# Mutating an antibody Fv against the probable cyclase OtaY

The target is OtaY, a probable cyclase from Aspergillus carbonarius. The site on it combines a helical stretch, where glutamates sit among hydrophobic side chains, with neighboring strands and loops.

Target sequence: MTTPTPTTLKHHATTILTTLVNDRQTAAIEHLLHPTITLKHNDLPAMSKSELIAFWPEVLAQSPHFRVQIRDVIAEGNKVWVYSRVEGRLGEGVMDDFHMMVFDEEGLVVRSTGVQRVVEGEM

Starting Fv: VH: EVQLVQSGAEVKKPGESLKISCKGSGYTDDFLFIGWVRQMPGKGLEWMGIIFPSDSTTRYSPSFQGQVTISADKSITTAYLQWSSLKASDTAMYYCARPFGAVDPDKDYWGQGTLVTVSS VL: DIVMTQTPLSSPVTLGQPASISCRSSQSRSDYFAVYTFSWLQQRPGQPPRLLIYKISDRASGVPDRFSGSGAGTDFTLKISRVEAEDVGVYYCMQRYNPHVTFGGGTKVEIK

The two are predicted to dock like this:
């Protein structure tokens, strides 16, 4: 088994976000998510993998113009921080979004913690 | 078409245990999630919680956390609602439901209800 | 905690006349990882609830066009343009913020 490099982990992290949002699916990245993953975002209760897969199609149906643009990515050890710009969700407005993803030694995400902020005046 | 069939009405005494069931059939997708709703006599609807049978992830409404157990057996497409020690205040109609569609957002599925009566 | 305040509690209506039901949510949740939905349910006497309106204003399959929903933000309205005998029952607003669901207190529609 090959221990993933920081470059590989950065690629996994950004691919998860762009696949979910821009490619509008879960199927291509399900294998990157550890079965026991916890997905925490803002003050929401942490979601499981099964919850994400069950509800994401509805998120997409609600937001036909939902898009994410990766702005910056930093990796240290088994952790990756992704800064992205998000639009077309939640009635409108541009949002800044930050995710910190923790990976296991096989390159699967075991924990994701994210926050968002509405960007005033850039709309 | 999806059908949710619940176990029959129950008459119980305080302190007794009870496990009621909700069997699904006709799913076009996986048995993804089932919710439970309480309706006390003459009262409105109350969300109790939800289960995702594939990994048994369970989310309770705060007022029901620790009061009931929601479980599932994916192999027979059945969800359960269970009390270890019933109280008279548990007297209610209990529905299992998917009150919203995962695939078809205009579809909902409700069981017929299970009346639970707890009296001395 | 989200609270759904539904008014009126009871709506006695003459056959053929309109009915209007309001629902107010105590807060709007805003997170792109969450599904936010607003729906109306109908519960006829002795029956389970059923979906009437989803996505604020879209009628569920088989729901007559005399039912309409509207709203934005935290304020939502269900209207029945001409009440029929089969419309007797209790109507609930339902807000979903996955995986959590909250119901309004219900409005009883009855023929006077």
């Amino acid at each position: 088994m090959t221990t993933p490099t920081p470059t590989t982990l950065k690629h996994h992290a950004t691919t998860i976000l762009t696949t979910l949002v821009n490619d509008r699916q879960t199927a291509a990245i399900e294998h990157l998510l550890h079965p026991t993953i916890t997905l925490k975002h803002n003050d929401l209760p942490a979601m499981s993998k099964s919850e994400l897969i069950a509800f994401w199609p509805e998120v997409l149906a609600q937001s036909p113009h939902f898009r994410v643009q990766i702005r910056d990515v930093i990796a240290e050890g088994n952790k990756v921080w992704v800064y992205s710009r998000v639009e077309g969700r939640l009635g409108e407005g541009v949002m800044d979004d930050f995710h910190m993803m923790v990976f296991d030694e096989e390159g699967l995400v075991v924990r994701s913690t994210g926050v968002q902020r509405v960007v005033e005046g850039e709309m | 078409e999806v059908q949710l069939v619940q176990s029959g009405a129950e008459v119980k005494k305080p302190g007794e245990s009870l496990k009621i069931s909700c069997k699904g059939s006709g799913y076009t997708d996986d048995f993804l999630f089932i919710g439970w709703v309480r309706q006390m006599p003459g009262k409105g609807l109350e969300w109790m919680g939800i289960i995702f049978p594939s990994d048994s992830t369970t989310r309770y409404s705060p007022s029901f956390q620790g009061q009931v157990t929601i479980s599932a057996d994916k192999s027979i497409t059945t969800a359960y609602l269970q009390w270890s020690s019933l109280k008279a205040s548990d007297t209610a109609m209990y529905y299992c439901a998917r009150p919203f569609g995962a695939v078809d957002p205009d579809k909902d599925y409700w069981g017929q209800g299970t009346l639970v009566t707890v009296s001395s | 905690d989200i609270v759904m305040t539904q008014t009126p509690l009871s709506s006695p209506v003459t056959l053929g006349q309109p009915a209007s039901i309001s629902c107010r949510s105590s807060q709007s949740r805003s997170d792109y990882f969450a599904v936010y939905t607003f729906s109306w349910l109908q519960q006829r006497p002795g029956q389970p609830p059923r979906l009437l309106i989803y996505k604020i204003s879209d009628r569920a399959s088989g729901v007559p066009d005399r039912f309409s929903g509207s709203g934005a933000g935290t304020d939502f309205t269900l209207k029945i343009s001409r009440v029929e005998a089969e419309d007797v029952g209790v109507y609930y607003c339902m807000q979903r913020y996955n995986p959590h669901v909250t119901f309004g207190g219900g409005t009883k529609v009855e023929i006077k």

Binder residues are marked VH or VL and numbered sequentially along each chain; unmarked residues belong to the target. Every judgment about binding here comes from a prediction of the interface, so both structures and outcomes are computed, not measured.

## VH Phe33 to Leu

VH Phe33, in CDR-H1, only grazes Ala54 and Phe55. The leucine variant ranks level with the start, which remains the working design. Leucine makes the same glancing contact, suggesting that the ring adds little.

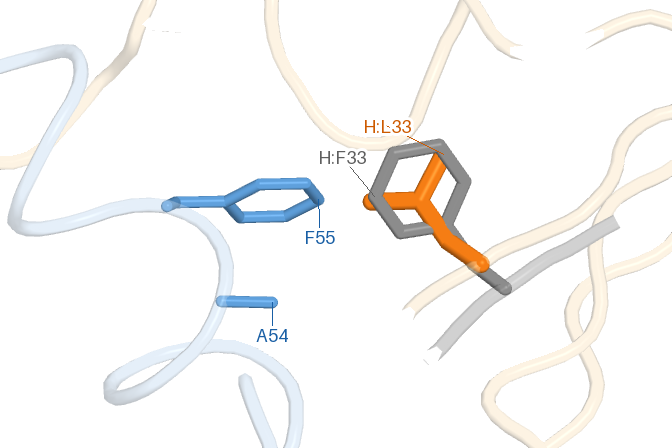
VH Phe33 to Leu beside Ala54 and Phe55, with the old side chain gray, the new one orange and target residues blue. These views use one predicted model apiece and draw its polar contacts as dashes; the description keeps to bonds found in a majority of the models.

## VL His100 to Trp

VL His100, in CDR-L3, lightly brushes Pro45. With tryptophan, predicted affinity holds steady. The larger ring does rest against Pro45, but added contact need not bring added benefit.

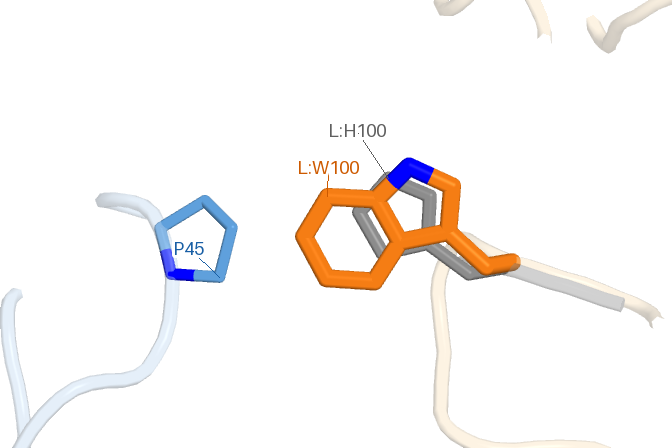
VL His100 to Trp, beside Pro45.

## VL Tyr32 to Gln and VL Tyr97 to Val

VL Tyr32, in CDR-L1, nestles among residues including Phe66, Val86 and Leu90, hydrogen-bonding to Asp97 and His99. VL Tyr97, in CDR-L3, touches Leu44. The double variant ranks about the same. Glutamine preserves backbone hydrogen bonds to Arg89 and Gln116 and still bonds to Asp97, perhaps explaining the tolerance. Valine loses Leu44.

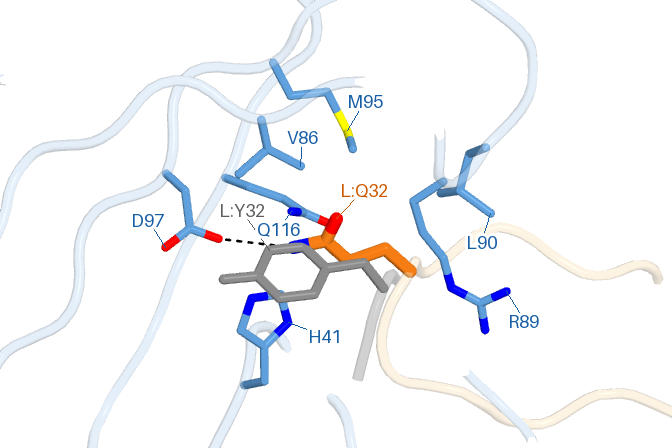
VL Tyr32 to Gln, with Arg89, Leu90, Asp97 and Gln116.

## VH Lys107 to Ala and VL Phe33 to Asp

VH Lys107, in CDR-H3, has no lasting target contact, whereas VL Phe33 lies against His41, Met47, Trp56 and His99. The modelled interface deteriorates. The pose shifts, and aspartate bonds to Asn42 while abandoning Met47, Trp56 and His99. Replacing a ring with a charge in these largely aromatic surroundings is the likelier cause, although neither mutation is tested alone.

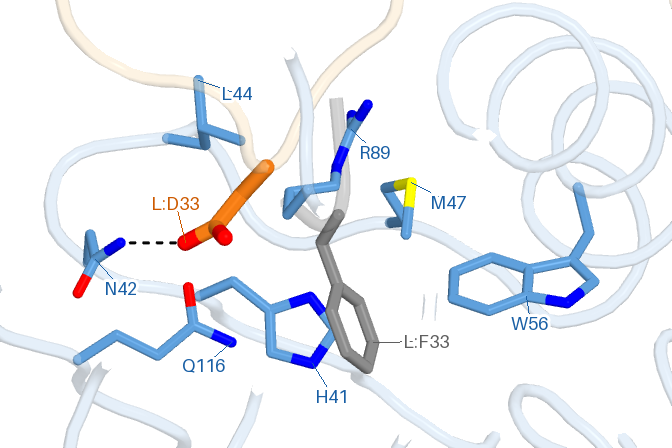
VL Phe33 to Asp, with His41, Asn42, Met47 and Trp56.

## VL Asp31 to Ile and VL Tyr97 to Leu

VL Asp31 hydrogen-bonds to His41 and Asn42; both it and VL Tyr97 touch Leu44. This variant probably ranks lower. Isoleucine meets Leu90 instead, leucine finds no stable partner, and neighboring CDR-L1 rings change contacts. That rearrangement may be costly, but the two mutations cannot be separated.

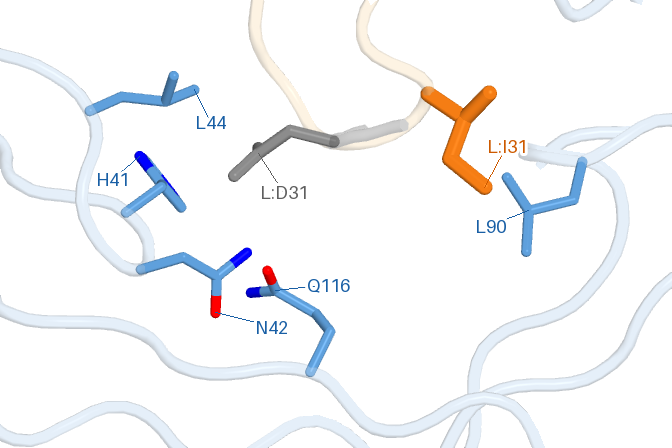
VL Asp31 to Ile, with His41, Asn42, Leu44 and Leu90.

## VH Thr57 to Tyr and VL Ser30 to Leu

VH Thr57, in CDR-H2, hydrogen-bonds to Ser48 and touches Glu51, while the VL Ser30 backbone bonds to Gln116. Predicted affinity falls. Tyrosine trades the Ser48 bond for bonds to Glu51 and the Ala46 backbone, leucine reaches Leu90, and VH Phe52 loses Ala54. Extra bulk at either position may disturb the fit.

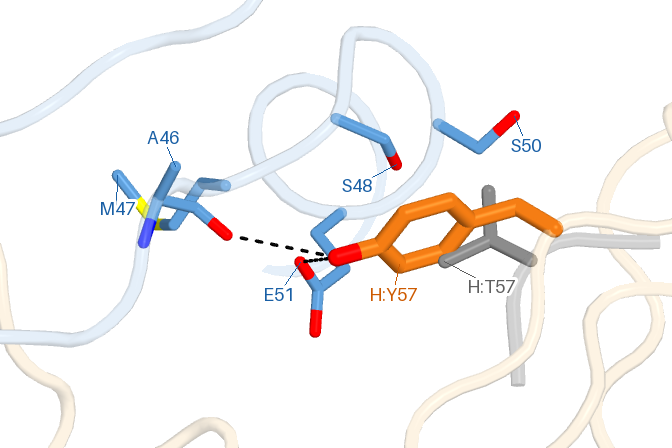
VH Thr57 to Tyr, with Ala46, Ser48 and Glu51.

## VH Pro99 to Leu and VL Pro99 to Tyr

VH Pro99, in CDR-H3, makes no consistent target contact; VL Pro99, in CDR-L3, leans on Phe55. The ranking hardly moves. Leucine skims Glu58 and tyrosine lies against Glu51 instead of Phe55, so gains and losses may cancel.

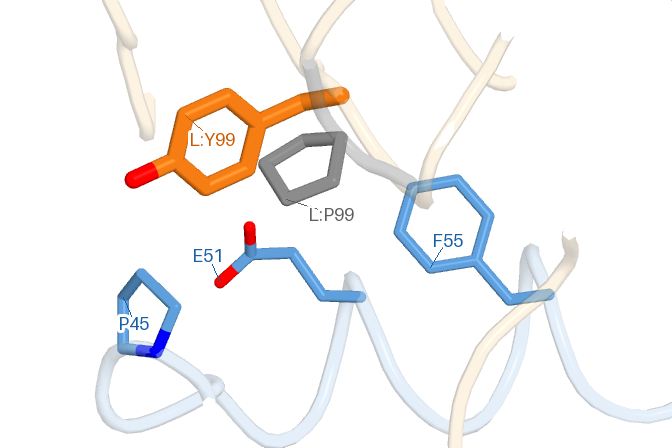
VL Pro99 to Tyr, with Pro45, Glu51 and Phe55.

## VH Gly101 to Val

VH Gly101, in CDR-H3, just reaches Glu58. Valine leaves predicted affinity essentially unchanged, plausibly because its short, branched side chain finds no steady hold on the target.

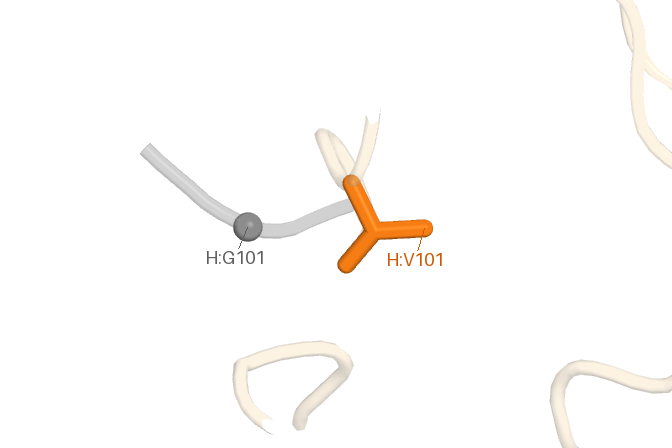
VH Gly101 to Val, with no target residue near enough to draw.

## VH Gly101 to Tyr and VL Tyr32 to Phe

VH Gly101 again starts at the edge of Glu58, and VL Tyr32 bonds to Asp97 and His99. The pair scores above the start and becomes the working design. VH Tyr101 presses against Glu58. VL Phe32, lacking a hydroxyl, gives up those bonds and reaches Leu17, Val21 and Trp56. Either the new CDR-H3 packing or this hydrophobic seating could help; the variant cannot distinguish them.

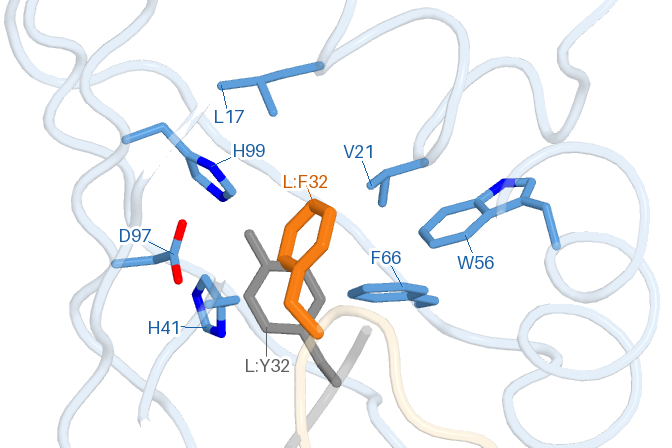
VL Tyr32 to Phe, with Leu17, Val21, Trp56, Asp97 and His99.

## VL Asp31 to Glu

In the working design, VL Asp31 bonds to His41 and Asn42 and touches Leu44. Predicted affinity rises with glutamate, which is carried forward. It keeps Leu44 and a backbone bond to Arg89 but loses the other bonds. Meanwhile VL Phe32 exchanges Leu17 and Val21 for Val86 and Arg89, so the longer side chain may help indirectly by reseating the loop.

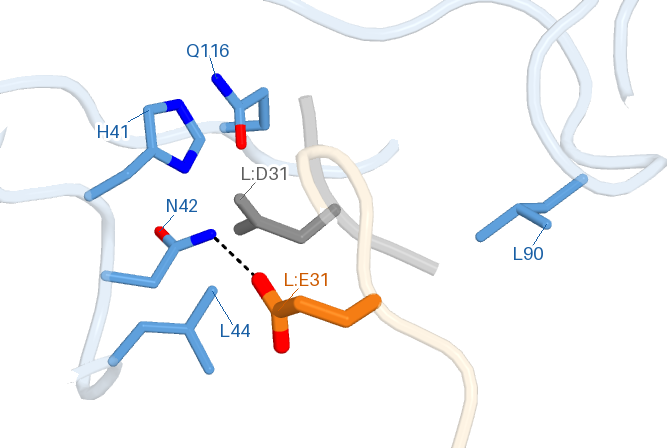
VL Asp31 to Glu, with His41, Asn42 and Leu44.

## VH Tyr101 to Gly

VH Tyr101 now covers Ala54, Phe55 and Glu58 and hydrogen-bonds to the Ala54 backbone. The reversion scores below the working design, so tyrosine stays. Glycine retains only a faint touch on Glu58. This single mutation isolates the tyrosine's contribution, which probably comes from reaching across the helix as neither glycine nor valine does.

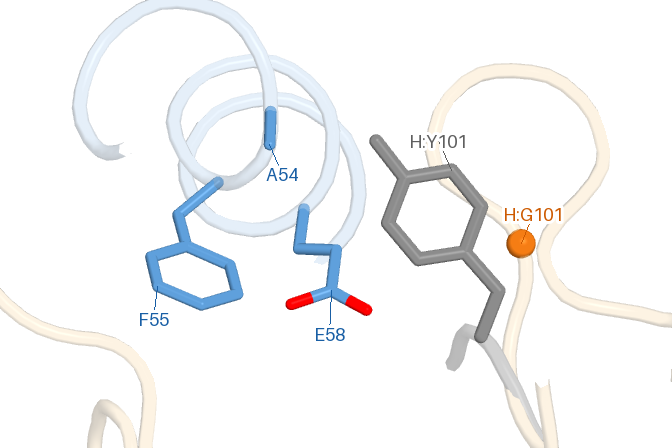
VH Tyr101 to Gly, with Ala54, Phe55 and Glu58.

## VL Val35 to Trp

VL Val35, in CDR-L1, sits against Glu58, Val59 and Gln62. The variant ties roughly with the working design, and valine is retained. Tryptophan only brushes Gln62; the contacts do not clearly explain why the lost packing costs so little.

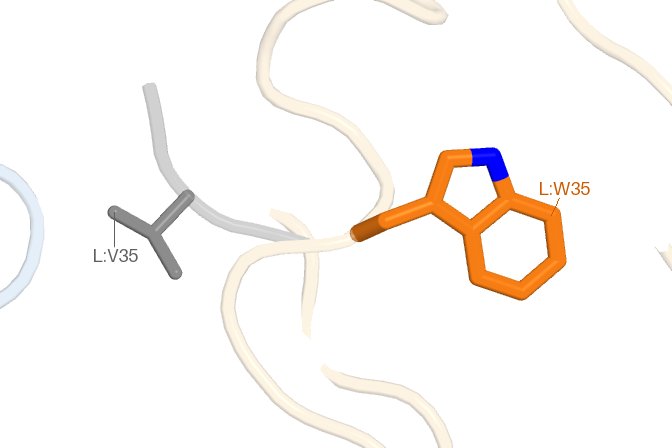
VL Val35 to Trp, with the old binder overlaid on the new pose and no target residue near enough to draw.

## VL Pro99 to Phe

VL Pro99 now has only marginal contact with Glu51 and Phe55. The modelled interface improves, and phenylalanine joins the working design. Its ring spans Glu51, Ala54 and Phe55, probably filling space along the helix. The earlier tyrosine packed only against Glu51, but came with another mutation in a different background, so its hydroxyl cannot be singled out.

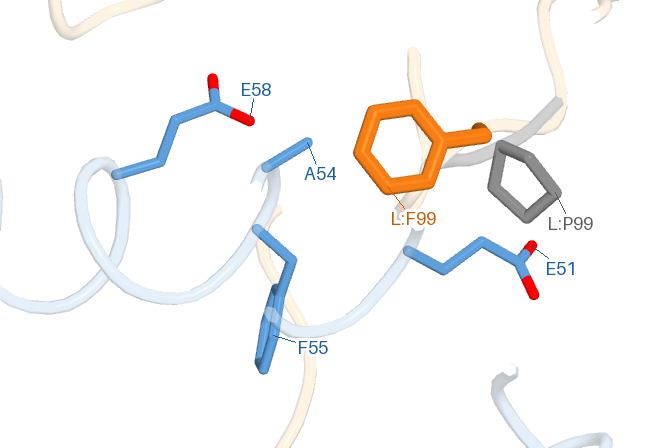
VL Pro99 to Phe, with Glu51, Ala54 and Phe55.

## VL Ala34 to Asp

VL Ala34, in CDR-L1, touches Leu44 and bonds through its backbone to Arg89. The aspartate variant ranks lower and is set aside. Both contacts survive, though VL Tyr97 loses Leu44 and VL Val35 loses Val59. A carboxylate beside leucine may pay a penalty for shedding water.

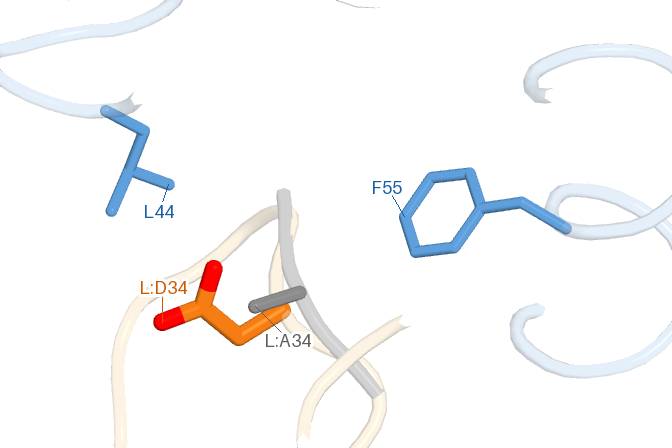
VL Ala34 to Asp, with Leu44 and Phe55.

## The resulting design

The best design carries VH Gly101 to Tyr, VL Asp31 to Glu, VL Tyr32 to Phe and VL Pro99 to Phe. It ranks far above the start, and its interface is confidently predicted.

Final Fv: VH: EVQLVQSGAEVKKPGESLKISCKGSGYTDDFLFIGWVRQMPGKGLEWMGIIFPSDSTTRYSPSFQGQVTISADKSITTAYLQWSSLKASDTAMYYCARPFYAVDPDKDYWGQGTLVTVSS VL: DIVMTQTPLSSPVTLGQPASISCRSSQSRSEFFAVYTFSWLQQRPGQPPRLLIYKISDRASGVPDRFSGSGAGTDFTLKISRVEAEDVGVYYCMQRYNFHVTFGGGTKVEIK

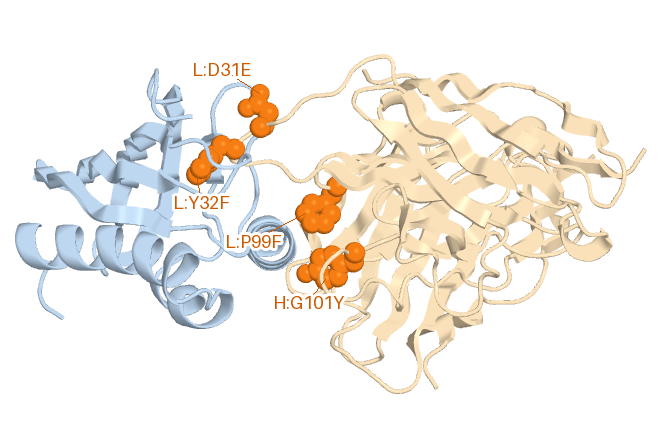
The final complex, with the target pale blue, the binder pale orange and mutated side chains as orange spheres.

## What OtaY wants from a binder

The predictions favor aromatic side chains against the helix around Ala54: tyrosine at VH 101 and phenylalanine at VL 99, each supported by a single mutation. Polar contacts flank them, with VH Arg59 and VL Arg96 forming salt bridges to Glu51 and Glu58 respectively, and VH Asp55 and VH Thr57 bonding to Ser50.

In CDR-L1, they favor glutamate at VL 31, alanine at VL 34 and, less certainly, keeping VL Phe33 against His41 and Trp56. VL Phe32 sits among Phe66, Val86, Leu90 and Met95, though its separate benefit is untested.

The models argue against aspartate at VL 34. On the weaker evidence of paired mutations, they also discourage aspartate at VL 33, extra bulk at VH 57 or VL 30, and possibly isoleucine at VL 31.